# Nanobody mutations against a Methylomonas RNA 2',3'-cyclic phosphodiesterase

Target, RNA 2',3'-cyclic phosphodiesterase from Methylomonas: MKRLFFALWPNQDTRRQCNQLSLKMLGCGKPVAANNLHVTLLFLGLVDAAGQQAVSKAACRIAIEPFCLAFDRVDFWKKPAIVCLRAEQVDRVLSTWVETLTVAALENGIAVDQRPYKPHVTLLRKAKQLPVAEFEPIIWRAEGFCLVESCSTPSGVEYRVLERWGLSA

Starting nanobody, numbered sequentially along the chain: QVQLVESGGGLVQVGGSLRLSCVVSGSKSALVLVGWYRQAPGKRREMVADISLSGSTNYAGSVKGRFTISRDNAKKTSYLQMNNVKPEDTGVYYCRLIYFEGYWGQGTQVTVSS

Predicted complex (target, then binder):
């Protein structure tokens, strides 16, 4: 059993911009490590090898088209205690990818969140308040997506990219 | 494998109506985003309309208000209702699963005559 999710993974420039912004917010929470920054598409939870193969096969059938997300606002979500970047506009490519992966997961007996999809980048965990920070919108160019394993280690959560689909996978 | 079969094309008078159908077979995946495209002689294939699994629609400006896209998920079928047709609507009409693997079918010819 592996804890899996589908995600957009940032290029170096996007990762740098998000990390630099989080450094302006240090008093409001604990920064997410730069290497862990991502946009979740769909959380799968604990999945066995057969389930992993099924969702990977469905992911292979998605036609990859690049798009951009403009992360143009910062929110504080009290219940999860996170500060995150949000994109108000969601490209139809992204929403279609998420819905296709959602349908594939459900058809294979994997319970998934079916609430409306809201892309975000978690910048701070254990957050206490909405930070005051000015920034230019961060443009996230997406040229594909990946399947990621969430691993618990003594030093915290580490993410391992298991498979990539896209132009520069 | 996925197969898409368009039907319902033919000759129609200017101002008339025609209904196109697209049946998807061979796929176990749900139809998530279905689109209709058209290609006039000597022109590039262009988007006409699309419809999401939940029923959200998008239309090209040239057909908005005249064409209606719909779907029947149980039959894996999409429909394009064409009303008040114009000569510029002449062309071969194709359906497609957008952002999903698949080939264009042979399409269905629509010819608008005066």
């Amino acid at each position: 059993m592996k804890r899996l999710f589908f995600a957009l993974w940032p290029n170096q420039d996007t990762r740098r911009q998000c990390n630099q912004l989080s450094l302006k917010m240090l008093g409001c929470g604990k920064p997410v490590a730069a290497n862990n920054l991502h946009v979740t598409l769909l959380f799968l939870g604990l999945v066995d090898a057969a389930g992993q193969q099924a969702v990977s096969k469905a992911a292979c059938r998605i036609a990859i088209e690049p798009f951009c997300l403009a992360f143009d606002r910062v929110d504080f979500w009290k219940k999860p205690a996170i500060v995150c970047l949000r994109a108000e506009q969601v490209d139809r490519v992204l929403s279609t990818w998420v819905e296709t992966l959602t349908v594939a997961a459900l058809e294979n007996g994997i319970a998934v969140d079916q609430r409306p999809y809201k892309p975000h980048v978690t910048l701070l965990r254990k957050a206490k308040q909405l930070p005051v920070a000015e920034f230019e919108p961060i443009i996230w160019r997406a040229e594909g997506f990946c399947l990621v394993e969430s691993c618990s280690t003594p030093s915290g959560v580490e993410y391992r990219v298991l498979e990539r689909w896209g132009l520069s996978a | 494998q996925v197969q898409l079969v368009e039907s319902g094309g033919g000759l129609v008078q200017v101002g008339g109506s025609l209904r196109l159908s697209c049946v998807v077979s061979g796929s176990k995946s749900a139809l998530v985003l279905v689109g209709w495209y058209r290609q006039a002689p000597g022109k590039r294939r262009e988007m006409v309309a699309d419809i999401s699994l939940s029923g959200s629609t998008n239309y090209a400006g040239s057909v908005k208000g005249r064409f209606t896209i719909s779907r029947d998920n149980a039959k894996k079928t999409s429909y394009l209702q064409m009303n008040n047709v114009k000569p510029e609507d002449t062309g071969v009409y194709y359906c497609r699963l957008i952002y999903f693997e698949g080939y264009w079918g042979q399409g269905t010819q629509v010819t608008v005559s005066s």

All structures and outcomes here come from prediction, and none has been measured.

## F100W

What happens when the binder's CDR3 residue F100 becomes tryptophan?

Result: The mutant comes out far behind the starting design, which remains the reference. F100 packs against target R61 and T100, whereas W100 yields no reliable pose. The larger ring may not fit there.

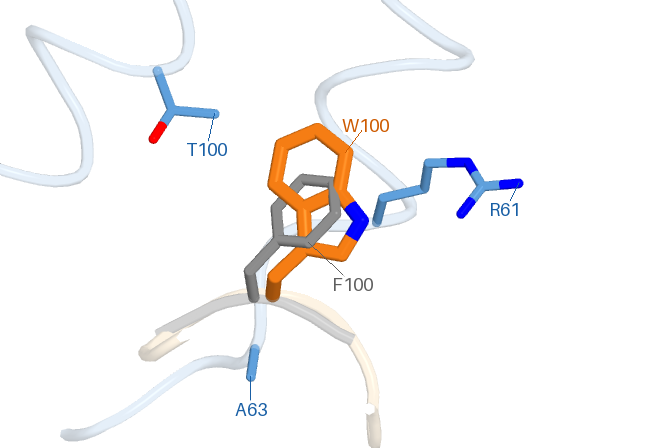
F100W beside target R61, A63 and T100, with old side chains gray, new ones orange and target residues blue throughout the close-ups. Dashes in these pictures mark polar contacts in a single prediction; only those that persist from model to model count as bonds in the text.

## I98V

How does trimming I98 in CDR3 to valine affect the design?

Result: I98V comes out ahead in the prediction and becomes the reference. Either side chain only grazes target T96. In CDR2, however, S56 gains backbone and side-chain hydrogen bonds to target R92, while L53 stops packing on target E99. The benefit may be an indirect resettling of the binder.

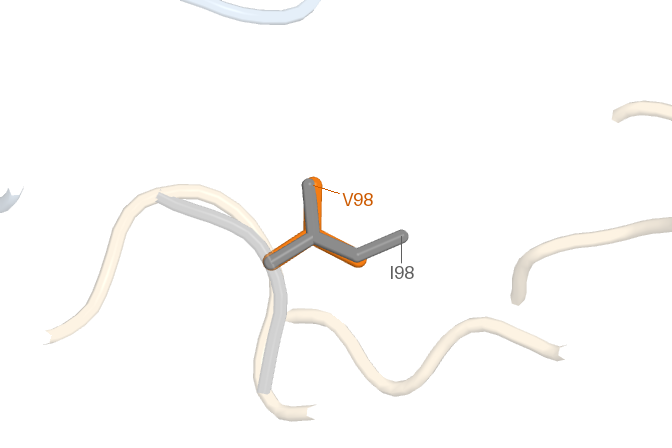
I98V, with no target residue near enough to draw.

## Y99F

What follows from removing the hydroxyl of Y99 in CDR3?

Result: The prediction puts Y99F far behind. Y99 shares a backbone hydrogen bond with target A63 and packs against target E65, V93 and T96, but the mutant has no dependable pose. These contacts do not explain why the hydroxyl matters.

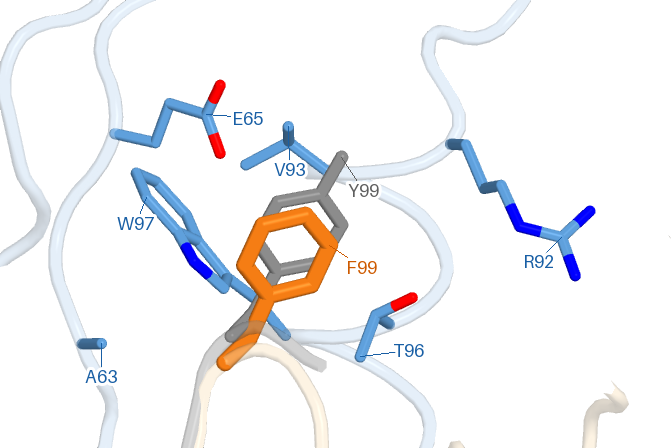
Y99F with target A63, E65, R92, V93, T96 and W97.

## V32Q/N58Q

How does the binder fare with glutamine at both 32 in CDR1 and 58 in CDR2?

Result: It falls far behind. In the reference, V32 rests on target E99 and T100, and N58 on target R92. The mutant cannot be placed with confidence. A long polar side chain may suit V32's packing site poorly, but either mutation could be responsible.

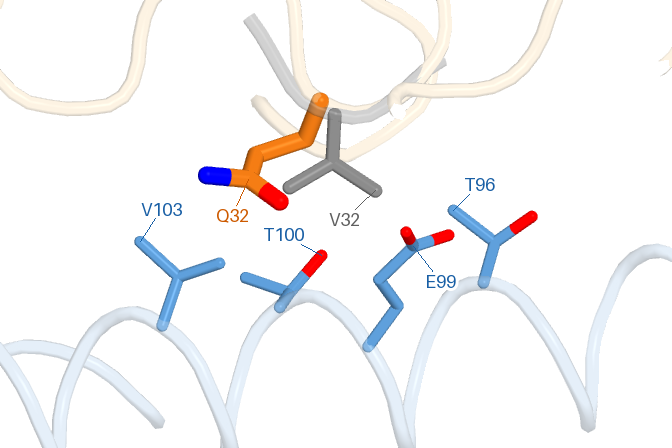
V32Q, laid onto the earlier pose, with target T96, E99, T100 and V103.

## L33I

What does exchanging L33 in CDR1 for its isomer do?

Result: L33I lands far behind the reference. Leucine packs against target R92 and T96, while isoleucine leaves the pose uncertain. Both are hydrophobic and equal in size, so branching next to the backbone is the likely problem.

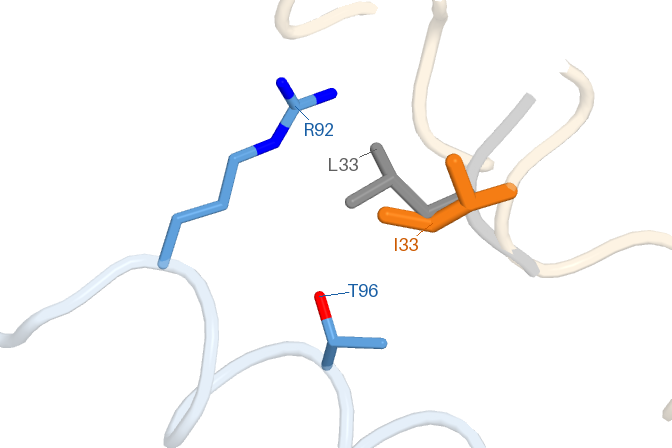
L33I next to target R92 and T96.

## V34L

What if V34 in CDR1 grows to leucine?

Result: This mutant comes out ahead and is the new reference. Neither residue touches the target consistently, but the backbone of binder K28 gains a hydrogen bond to target E107. Leucine may reposition CDR1 through packing within the nanobody.

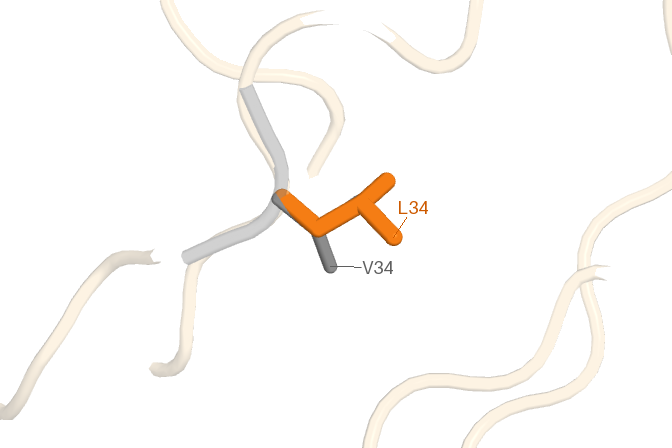
V34L, with no target residue within drawing range.

## Y99F/E101Q

How does Y99F perform alongside a change from E101 to glutamine in CDR3?

Result: The pair finishes far behind. Position 99 gives up target A63, E65, V93 and T96 for target V103. Q101 keeps none of E101's packing, salt bridge or backbone hydrogen bond with target R61.

The binder appears to shift: L53 and S54 gain hydrogen bonds to target E99, F100 reaches target A58, and K28 and S29 lose backbone bonds to target E107. Y99F already fared badly alone, so the lost charge need not be the cause.

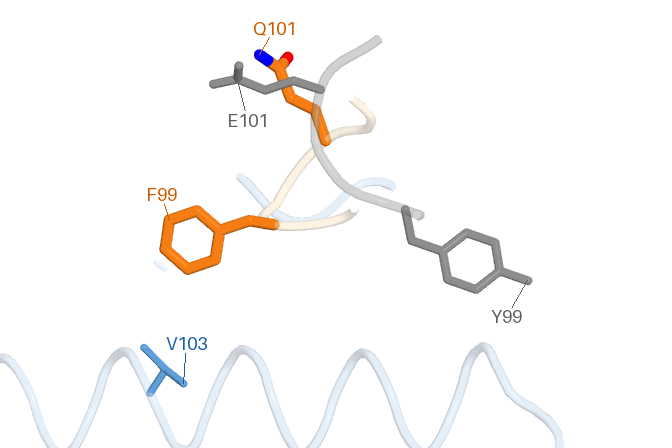
Y99F/E101Q and target V103, with the old binder laid onto the new pose.

## Y99G/E101G

What happens when the same two CDR3 residues both become glycine?

Result: The mutant comes out ahead in the prediction, and both glycines are carried forward. G99 only skims target R61, I62, A63 and T100. G101 loses the salt bridge and packing with target R61 but keeps the backbone hydrogen bond.

In CDR1, the S29 side chain and A30 backbone now bond to target E107, replacing the backbone bonds from K28 and S29. A30 also packs on target V103, while L33 leaves target T96. The glycines may let F100 settle more closely between them, though neither can be credited alone.

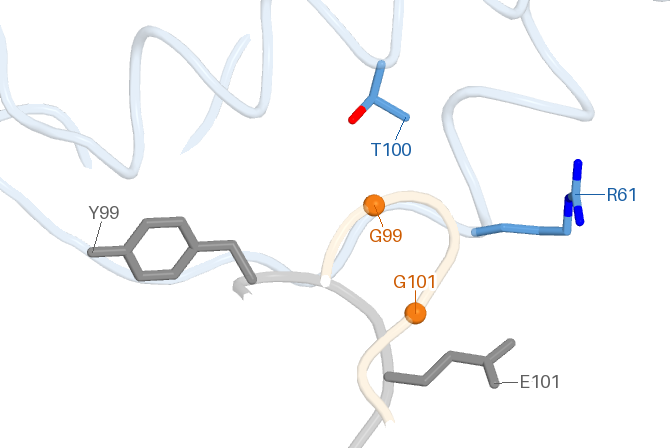
Y99G/E101G with target R61 and T100, the old binder laid onto the new pose.

## F100M/G101M

How do methionines at CDR3 positions 100 and 101 compare with the reference?

Result: They come out far behind. F100 by now packs against target A58, R61, T100, V103 and A104, and G101 bonds to the backbone of target R61. The mutant has no trustworthy pose, which could reflect the loss of the ring, the glycine or both.

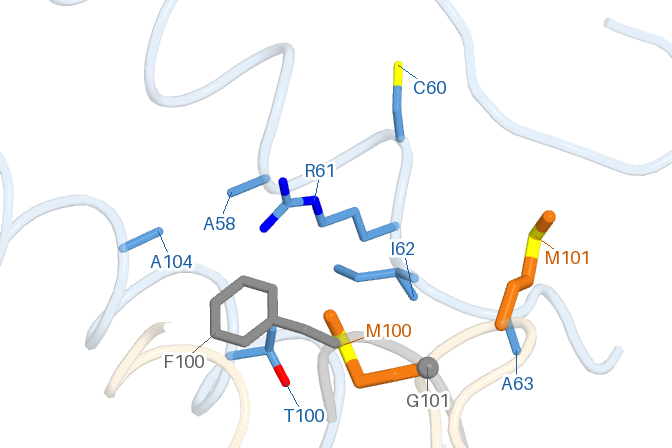
F100M/G101M among target A58, C60, R61, I62, A63, T100 and A104.

## S29N

What does asparagine do in place of S29 in CDR1?

Result: The prediction is about level, and S29 stays. N29 keeps a hydrogen bond to target E107 and adds one to target R61. Either small polar residue seems adequate here.

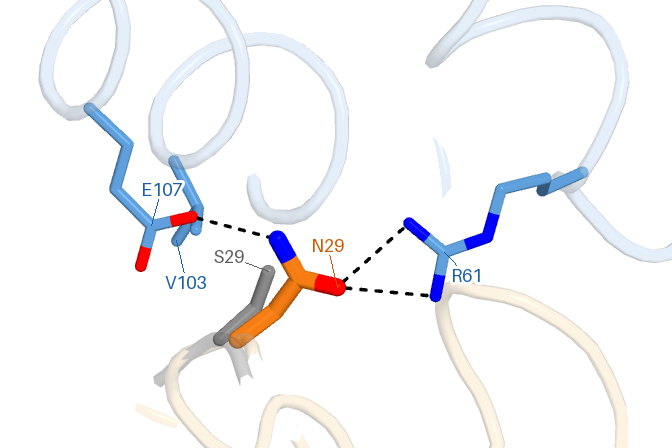
S29N with target R61, V103 and E107.

## G99A

What is the effect of adding a methyl group to G99 in CDR3?

Result: G99A drops far behind. Alanine still brushes target I62 and T100 but loses glycine's light contact with target R61 and A63. Although the earlier arrangement accommodated tyrosine, this one may need glycine's small size or backbone freedom.

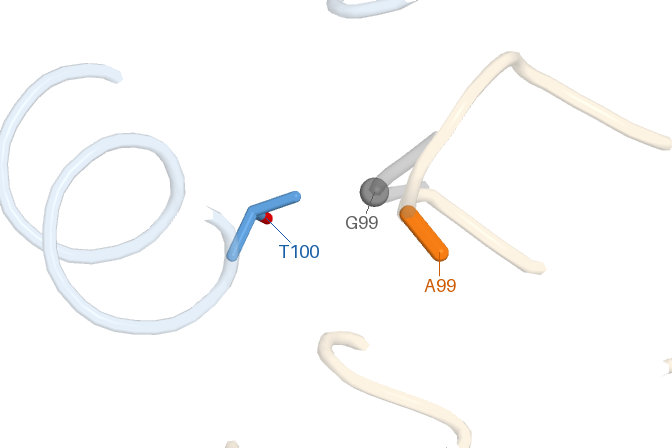
G99A beside target T100.

## F100N

How does the design respond to asparagine at CDR3 position 100?

Result: It comes out far behind. The packing of F100 across target A58, R61, T100, V103 and A104 gives way to an uncertain pose. A small amide probably cannot cover this largely nonpolar patch. With tryptophan and the methionine pair also trailing, the site seems to select for phenylalanine's shape.

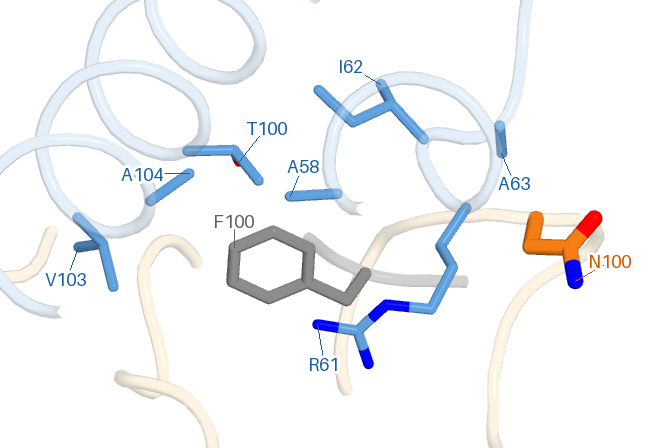
F100N, laid onto the earlier pose, with target A58, R61, I62, A63, T100, V103 and A104.

## G99T

And if G99 in CDR3 becomes threonine?

Result: The mutant sits far behind the reference. Of glycine's light contacts, only that with target T100 remains. As with alanine, a side chain may hold this stretch of loop away from target R61 and A63.

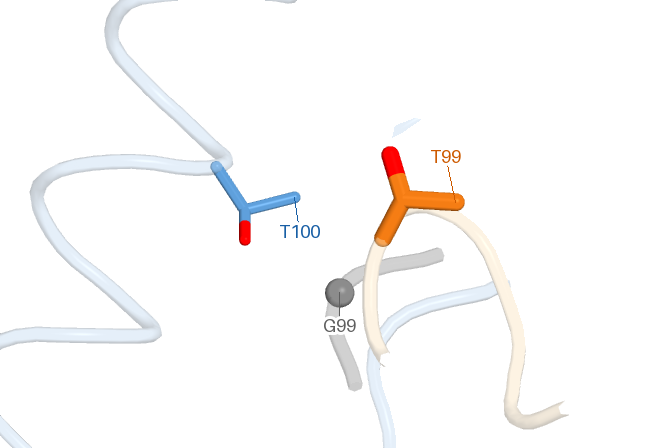
G99T next to target T100.

## S29D/V98Y

What comes of combining aspartate at 29 in CDR1 with tyrosine at 98 in CDR3?

Result: The two designs are roughly tied, so the reference stands. D29 trades serine's hydrogen bond to target E107 for a salt bridge with target R61. Where V98 only grazes target T96, Y98 packs on target A63, E65, V93 and T96 and hydrogen-bonds to target W97 and the backbone of target A63 and E65. Binder R96 also pairs with target E65.

Meanwhile, binder A30 loses target V103 and E107, and binder S54 loses its side-chain bond to target E99. Gains and losses may cancel.

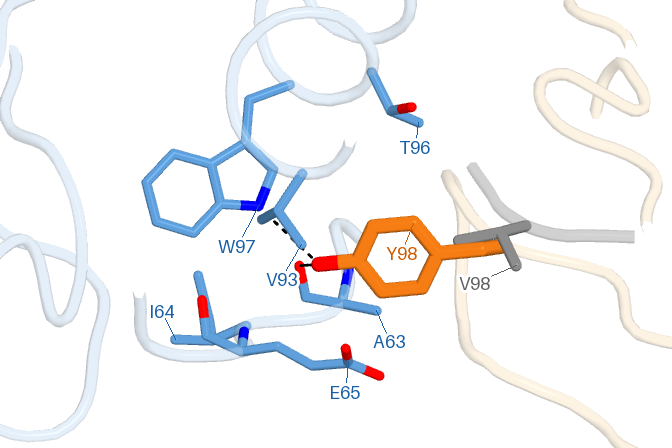
V98Y with target A63, I64, E65, V93, T96 and W97.

## G102E

What does glutamate do in place of G102 in CDR3?

Result: G102E draws level and is not kept. Glycine has no consistent target contact, and glutamate only brushes target A63. The position seems peripheral enough to tolerate a charge.

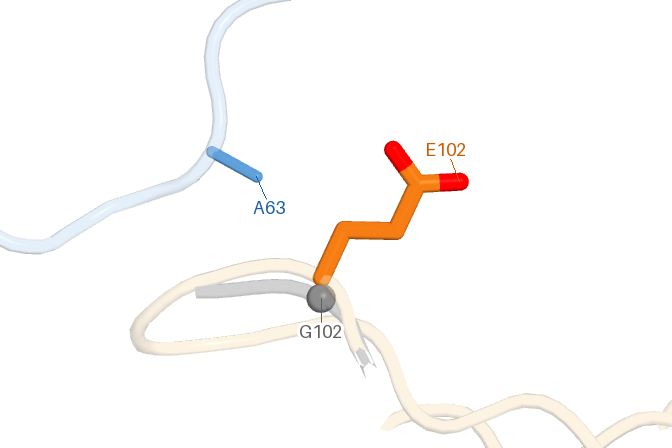
G102E near target A63.

## I51V/N58D

How do valine at 51 and aspartate at 58 change CDR2?

Result: The mutant is neither clearly ahead nor behind, and the reference stays. Position 51 grazes target R92 either way, while D58 turns a light contact with it into a salt bridge. Binder D50 already pairs with that arginine, so a second acid may add little.

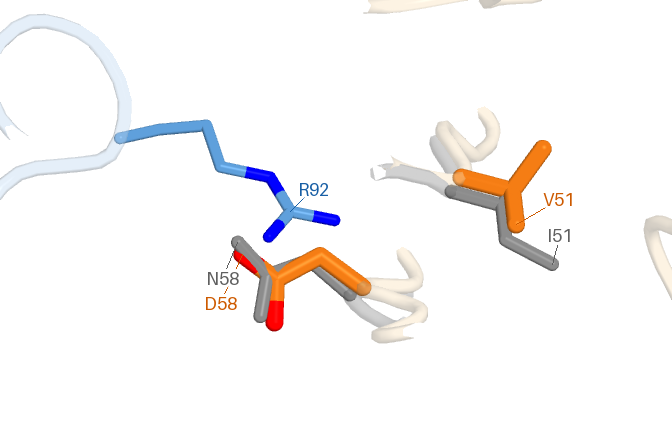
I51V/N58D with target R92.

## S54G

What happens when S54 in CDR2 loses its side chain?

Result: The prediction is about unchanged, and S54 is retained. Serine bonds to target E99 through both hydroxyl and backbone, while glycine keeps only the backbone bond. The hydroxyl appears dispensable.

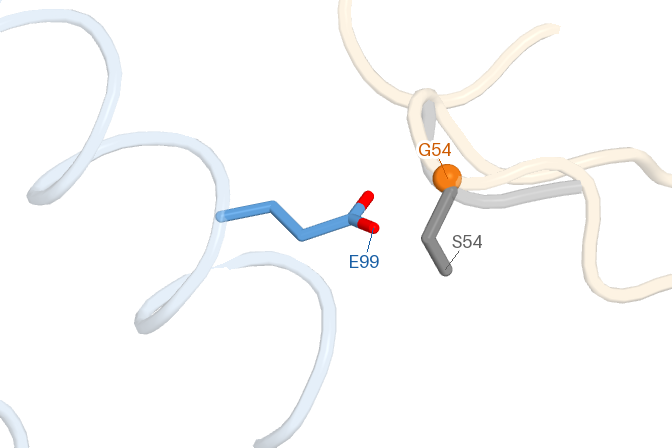
S54G beside target E99.

## L33W

How does tryptophan fare at position 33 in CDR1?

Result: L33W ends up far behind. L33 packs on target R92, but the mutant finds no convincing pose. Together with L33I, this suggests a site sensitive to both bulk and branching.

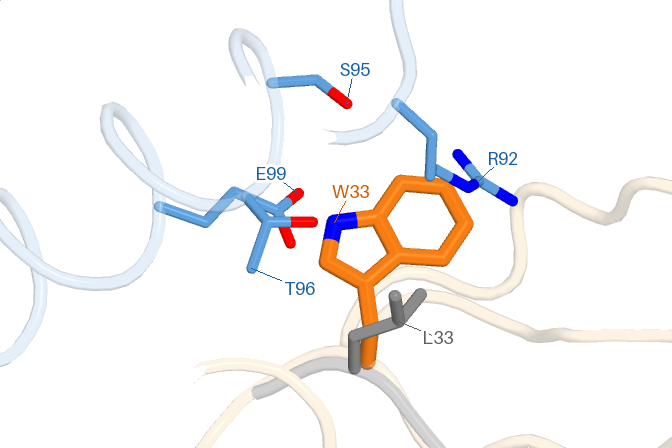
L33W, laid onto the earlier pose, with target R92, S95, T96 and E99.

## What the predictions favor

The best design carries V34L/I98V/Y99G/E101G. It comes out far ahead of the start, with a confidently predicted interface.

Final sequence: QVQLVESGGGLVQVGGSLRLSCVVSGSKSALVLLGWYRQAPGKRREMVADISLSGSTNYAGSVKGRFTISRDNAKKTSYLQMNNVKPEDTGVYYCRLVGFGGYWGQGTQVTVSS

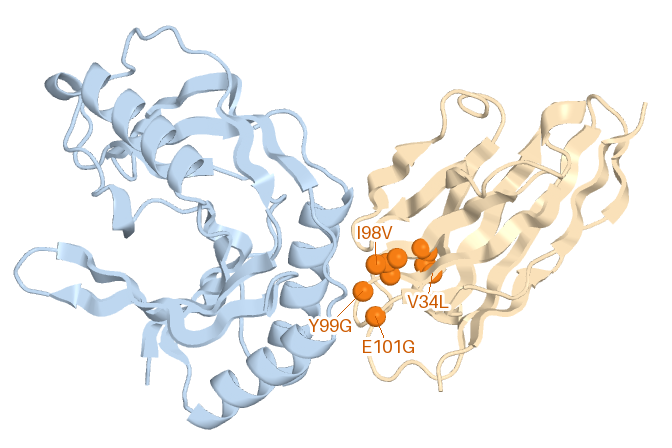
The final complex, with the target pale blue, the binder pale orange and side chains that differ from the start as orange spheres.

On this mostly helical site, the predictions favor phenylalanine at binder position 100, covering target A58, R61, T100, V103 and A104. They favor glycine on either side of it, with binder G101 bonding to the backbone of target R61. Binder V98 and L34 seem to help indirectly.

In CDR1, the modelled interface uses a small polar residue at 29 and the A30 backbone to meet target E107. Compact hydrophobic side chains supply the packing: A30 on target V103, V32 on target E99 and T100, and L33 on target R92. In CDR2, acidic D50 and polar S56 hold target R92, while the backbone of L53 and S54 meets target E99.

The predictions argue against replacing binder F100 or L33, even with similar residues, and against alanine or threonine at binder position 99. Mutants that add salt bridges or hydrogen bonds around the edges only draw level, so the predictions favor preserving the central fit over adding contacts.